Substitutions in a nanobody modelled against a HypC/HybG/HupF family chaperone

The target was a HypC/HybG/HupF family hydrogenase formation chaperone from Gammaproteobacteria.

Target sequence: MCLAIPVKIERIEDDSTAIADIGGLLKAINISLVADVKAGDYVILHVGFALKKLDEEEAQKTLAMISDIDLHNARTEAAAGI

Starting nanobody, numbered sequentially along the chain: QVQLQESGGGLVQPGGSLRLSCTASESIEGILIIGWYRQISGKERELVARIIIALNDPDYSDSVKGRFTITRDNTKNTVYLQMNSLKRGDTAVYYCNAPVPDGFKVASIWGQGTQVTVSS

Structure prediction before any mutation:
Amino acid sequence: MCLAIPVKIERIEDDSTAIADIGGLLKAINISLVADVKAGDYVILHVGFALKKLDEEEAQKTLAMISDIDLHNARTEAAAGI
Amino acid sequence: QVQLQESGGGLVQPGGSLRLSCTASESIEGILIIGWYRQISGKERELVARIIIALNDPDYSDSVKGRFTITRDNTKNTVYLQMNSLKRGDTAVYYCNAPVPDGFKVASIWGQGTQVTVSS
């Protein structure tokens, strides 16, 4: 089962692509399914796609529950979505 | 490729209820988001409700909050839209939608639509 994880948007590349910090590693992700994404926002990432925005407190609580293997899988899925 | 089929539309009086169904031809567990949109005559298609499948996480437009409920049933490959307290302004063709990733691009898959008419 692919996990949906919170990531922080580091910068916007265009209307469909952003660079996100996934557990310390920068990866391109697809943001075309979420309106008005900006640098500094947190989003839920699933299979290379941002699915909704989160506030920072919600994101940090969820991140505290995420394992190292979950982060590895998310980075792999982001690369596959490119 | 996945196909979507809506059902459950019809004629109902103001204050009434209907339940729409959107059934996918394949498992919905691989679908990112399923949404209901509507097209009111003379207007552009607008989002009504959507659900992030993996999270079971619904979201609603302001015009339907508190009246409509979107749910999923993975075992039936179906997403439902329960519409309560219907108003004449809810009259529209309702469409089911899912984004389908194709590499980095996304294609939208739409159902054929189902008419909901609220009239006394």

All structures were computed, and every change in binding reflects how a structure prediction judged that variant's interface, with nothing measured.

The first trial combined I33→V in CDR1 with R50→N in CDR2. The nanobody's I33 had packed against target L33 and L51, and R50 had hydrogen bonded to the backbone of both. The variant was predicted to bind far worse and could not be placed with confidence. Shortening both side chains may have cost packing and hydrogen bonds together, though their effects could not be separated.

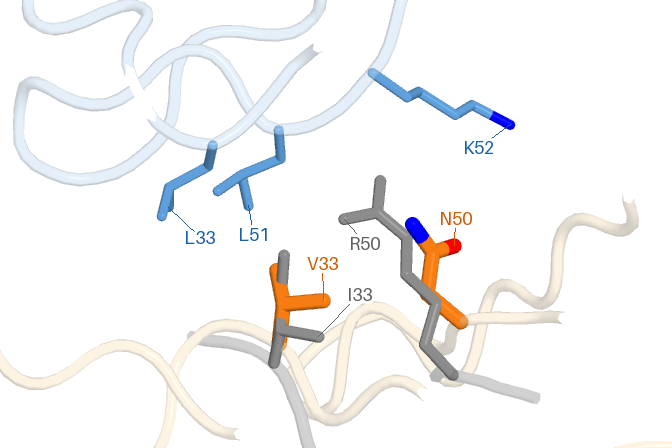
I33→V and R50→N near target L33, L51 and K52, with old side chains in gray, new ones in orange and target residues in blue. Each close-up shows one of several predicted models, with close polar atoms joined by dashes; the text follows the consensus of the predictions, so the two can differ.

The second trial paired I53→N in CDR2 with D102→A in CDR3, neither of which had touched the target consistently. Predicted binding was worse, and no reliable pose emerged. The contacts offered no explanation, although an indirect effect on loop shape was possible.

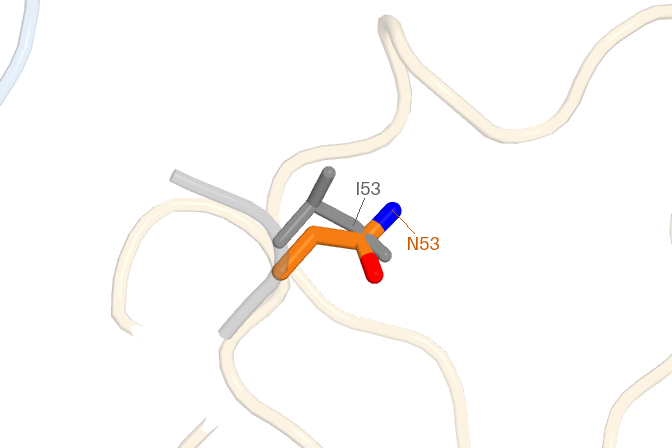
I53→N, with no target residue near enough to draw.

Next came L32→G in CDR1, where the leucine had rested against target F49 and L51. This variant was predicted to bind far worse, with its position on the target uncertain. Glycine has no side chain and frees the backbone, so it probably left that hydrophobic patch uncovered and may have loosened the loop.

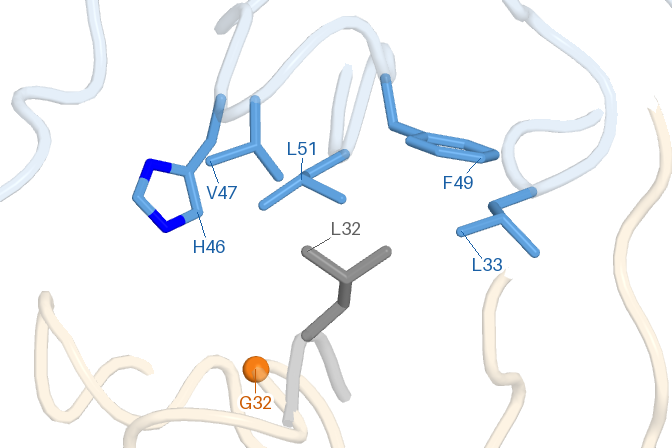
L32→G overlaid on the parent's pose, with target L33, H46, V47, F49 and L51.

The fourth trial, I52→V, trimmed a CDR2 residue that had packed on target L51 and K52. Predicted binding was essentially unchanged, and the parent sequence was kept. Valine still met L51 but no longer reached K52, suggesting that this second contact contributed little.

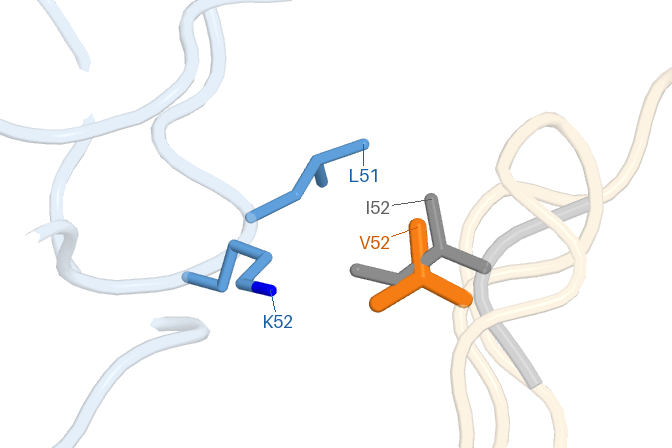
I52→V beside target L51 and K52.

A54→G in CDR2 was then tried with P99→G in CDR3. The alanine had only grazed target H46, while the proline had packed on target L33. The pair was predicted to bind far worse and gave no trustworthy pose. Lost packing or more flexible loops could have been responsible, at either position.

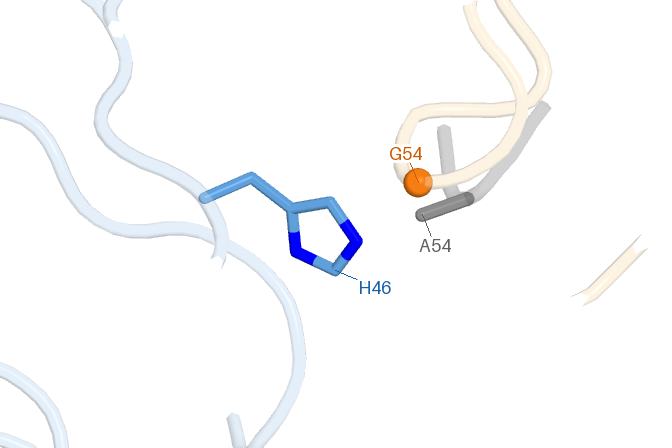
A54→G near target H46.

The sixth trial was F104→P in CDR3. The phenylalanine had lain against target S16, T17, I29, N30 and I82, and its backbone had hydrogen bonded to N30. The variant was predicted to bind about as well as the parent sequence, which stayed in place. Proline merely brushed N30, so the ring's broad contact apparently mattered less than its extent suggested.

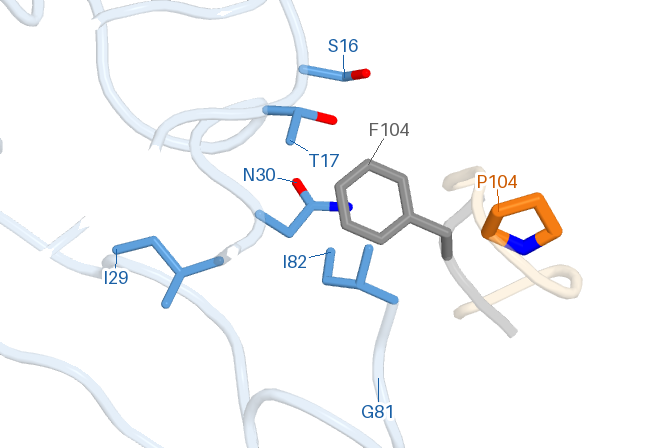
F104→P with target S16, T17, I29, N30, G81 and I82.

L32→F returned to the CDR1 leucine that sat on target F49 and L51. The prediction was for worse binding. Phenylalanine kept those partners and added target L33, H46 and V47, but the nanobody's I33 lost its packing on target L33, and R50 lost its hydrogen bond to that residue's backbone. The larger ring seemed to make room for itself at its neighbours' expense.

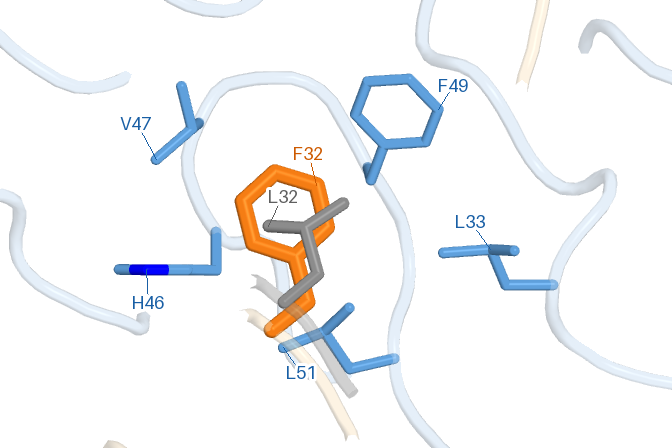
L32→F among target L33, H46, V47, F49 and L51.

The eighth trial, E29→D, shortened a CDR1 side chain that had made no lasting contact with the target. It made no appreciable difference to predicted binding and was not retained. Aspartate kept the charge and likewise stayed out of the interface.

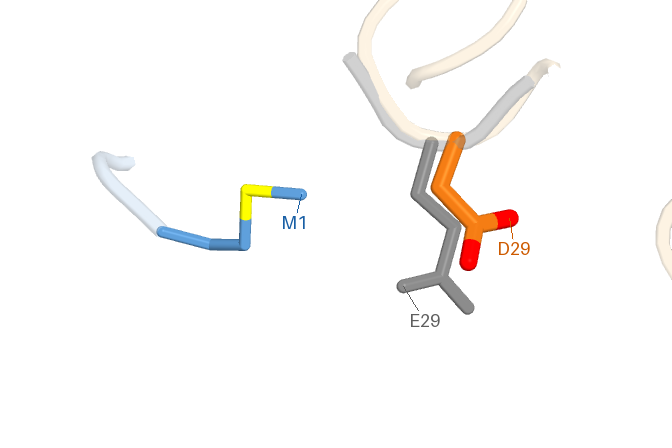
E29→D with target M1.

A54→V enlarged the CDR2 alanine that had just reached target H46. This variant was predicted to bind better and became the parent sequence. Valine packed properly against H46, and the nanobody's L32 gained contact with target L33. The extra methyl groups probably filled space beside the histidine ring and helped the neighbouring loop settle.

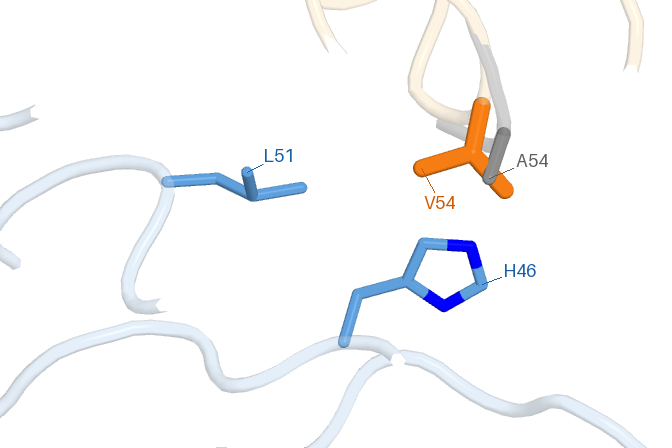
A54→V beside target H46 and L51.

The tenth trial added P99→E and S108→D, both in CDR3. The proline had packed on target L33, and the serine had made no regular contact. Together they were predicted to bind better, and both joined V54 in the parent sequence. E99 still packed on target L33, presumably through its methylene groups, D108 remained clear of the target, and the nanobody's V106 now also reached target L33. No new salt bridge appeared, so a repositioned CDR3 was a plausible reason, but neither substitution could be credited alone.

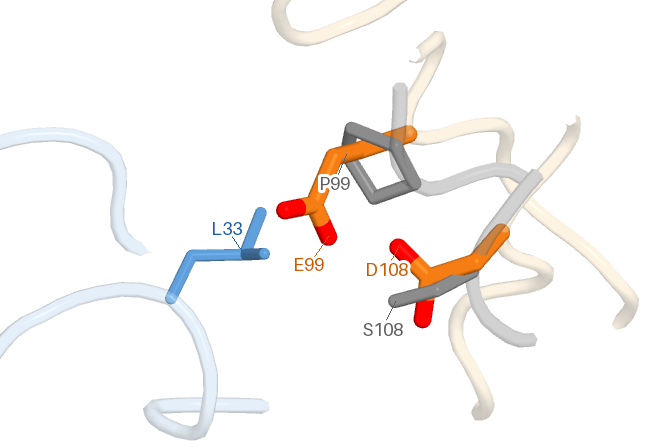
P99→E and S108→D with target L33.

I52→M then replaced the CDR2 isoleucine that lay against target L51 and K52. Binding was predicted to be far worse. Methionine touched the same residues, so the contacts did not explain the drop. Since valine had been tolerated earlier, the position may have needed a compact, β-branched side chain, which a long, flexible one could not imitate.

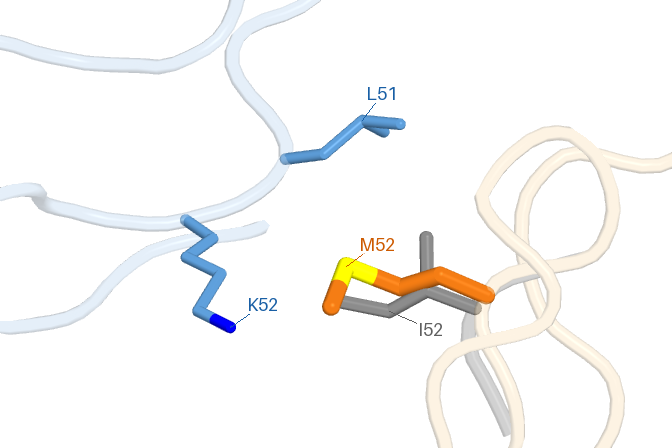
I52→M against target L51 and K52.

The twelfth trial combined E99→Q and P101→F in CDR3, where the glutamate had packed on target L33 and the proline on target F49. This variant was predicted to bind far worse. F101 reached target V47 as well as F49, but Q99 scarcely touched L33. In CDR1, L32 lost target L33 and F49, and I33 lost target L33. The new ring may have crowded CDR1 off the patch, though removing the charge at 99 could also have contributed.

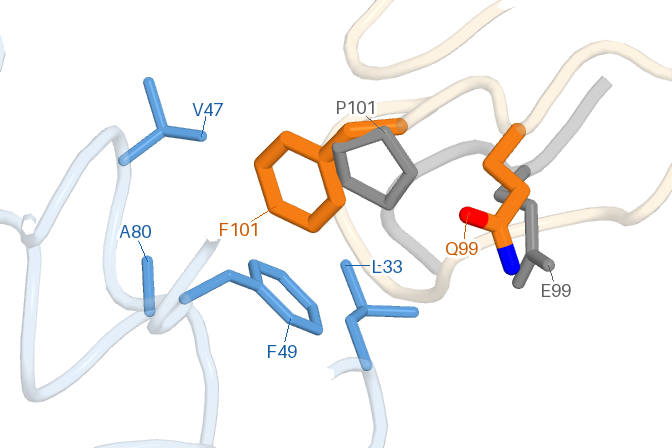
E99→Q and P101→F with target L33, V47, F49 and A80.

I52→Q in CDR2 was tried alongside F104→R in CDR3. The isoleucine had packed on target L51 and K52, while the phenylalanine, by then resting on target G81 and I82, still made its backbone hydrogen bond to N30. Predicted binding came out far worse. Q52 packed on target L51 and hydrogen bonded to its backbone but lost K52, and R104 kept N30 and I82. The nanobody's L55 gained contact with target L51 as L32 lost it. The earlier trials at these positions made the unbranched glutamine the likelier cause, but it was never tested alone.

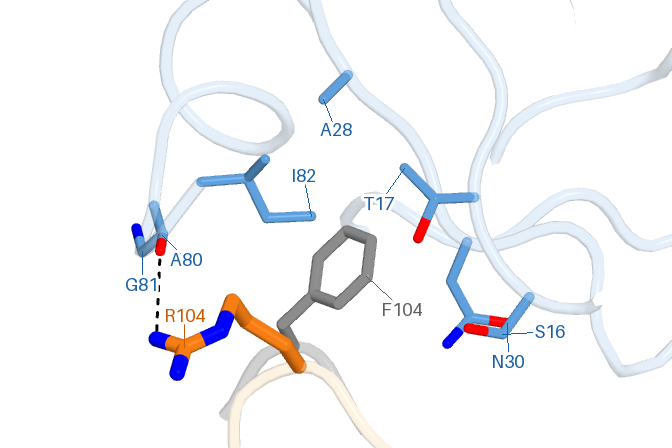
F104→R with target S16, T17, A28, N30, A80, G81 and I82.

The fourteenth trial, L32→I, swapped one isomer for another at the CDR1 position that now covered target L33, F49 and L51. The variant was predicted to bind far worse. Isoleucine kept L33 and F49 but missed L51, and the nanobody's I33, I52 and P101 lost their packing on target L33, K52 and F49, respectively. Moving the branch nearer the backbone apparently disturbed the fit of all three loops. Taken with glycine and phenylalanine, this suggested that leucine's particular shape mattered.

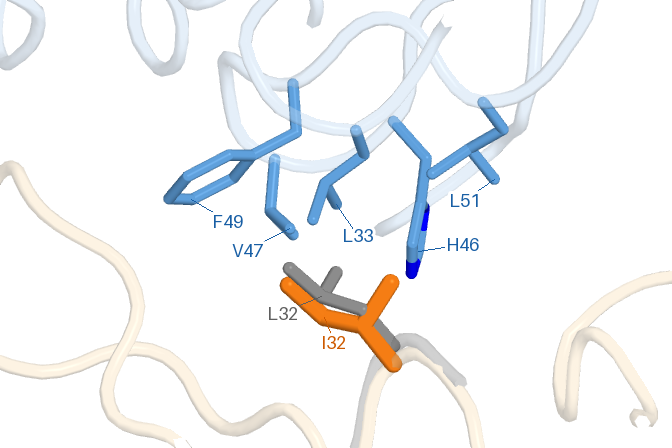
L32→I among target L33, H46, V47, F49 and L51.

L55→Y and D57→Y were made together in CDR2. The leucine had packed on target I44, and the aspartate had packed and formed a salt bridge with target K52. Far worse binding was predicted. Y55 touched target A4 and I44, and Y57 still lay against K52, but the salt bridge was gone. Losing that charge pair was a likely cause, though the bulk of either ring may also have interfered.

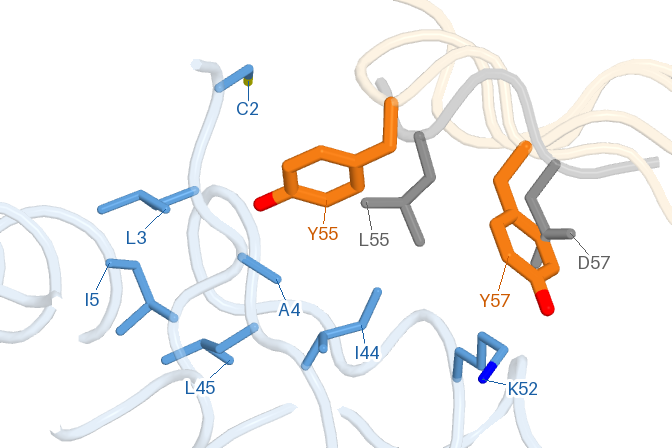
L55→Y and D57→Y with target C2, L3, A4, I5, I44, L45 and K52.

D102→R reversed the charge of a CDR3 residue that had stayed clear of the target. Predicted binding held about level, and the parent sequence was kept. Arginine found no steady partner either, suggesting that charge mattered little here.

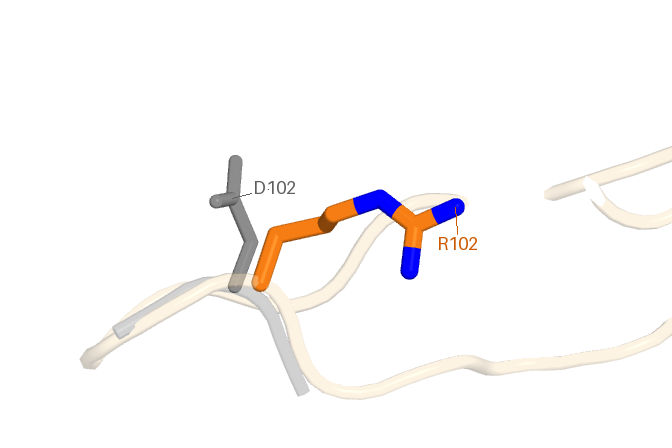
D102→R, with no target residue close enough to show.

The best design carried A54→V, P99→E and S108→D. It was predicted to bind far better than the starting nanobody, with moderate confidence in the modelled interface.

Final sequence: QVQLQESGGGLVQPGGSLRLSCTASESIEGILIIGWYRQISGKERELVARIIIVLNDPDYSDSVKGRFTITRDNTKNTVYLQMNSLKRGDTAVYYCNAEVPDGFKVADIWGQGTQVTVSS

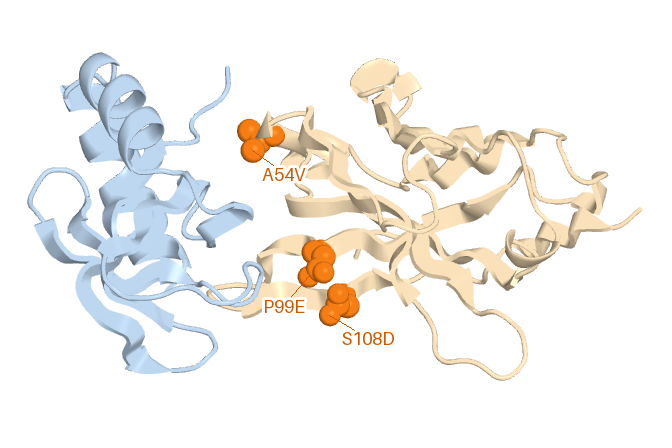
The final complex, with the target in pale blue, the nanobody in pale orange and the side chains that differ from the start as orange spheres.

Overall, the predictions favored close, well-shaped packing on the target's hydrophobic L33, F49 and L51. On the nanobody, that meant leucine specifically at 32, supported by I33, P101 and V106, and a β-branched hydrophobic residue at 52 against target L51 and K52. They preferred valine to alanine at 54 against target H46, and favored keeping L55 on target I44 with an acidic residue at 57 facing target K52. E99 on target L33 was favored together with D108, while positions 29, 102 and 104 each tolerated the single substitution tried there.

The predictions went against smaller, larger or differently branched residues at 32 and long, unbranched ones at 52. They also disfavored the variants that shortened I33 and R50 together, paired N53 with A102, put glycines at 54 and 99, or brought aromatic rings to 101 or to 55 and 57, although all of those involved paired substitutions. Touching more of the target was no advantage in these models when it came at the cost of the packing around target L33, F49 and L51.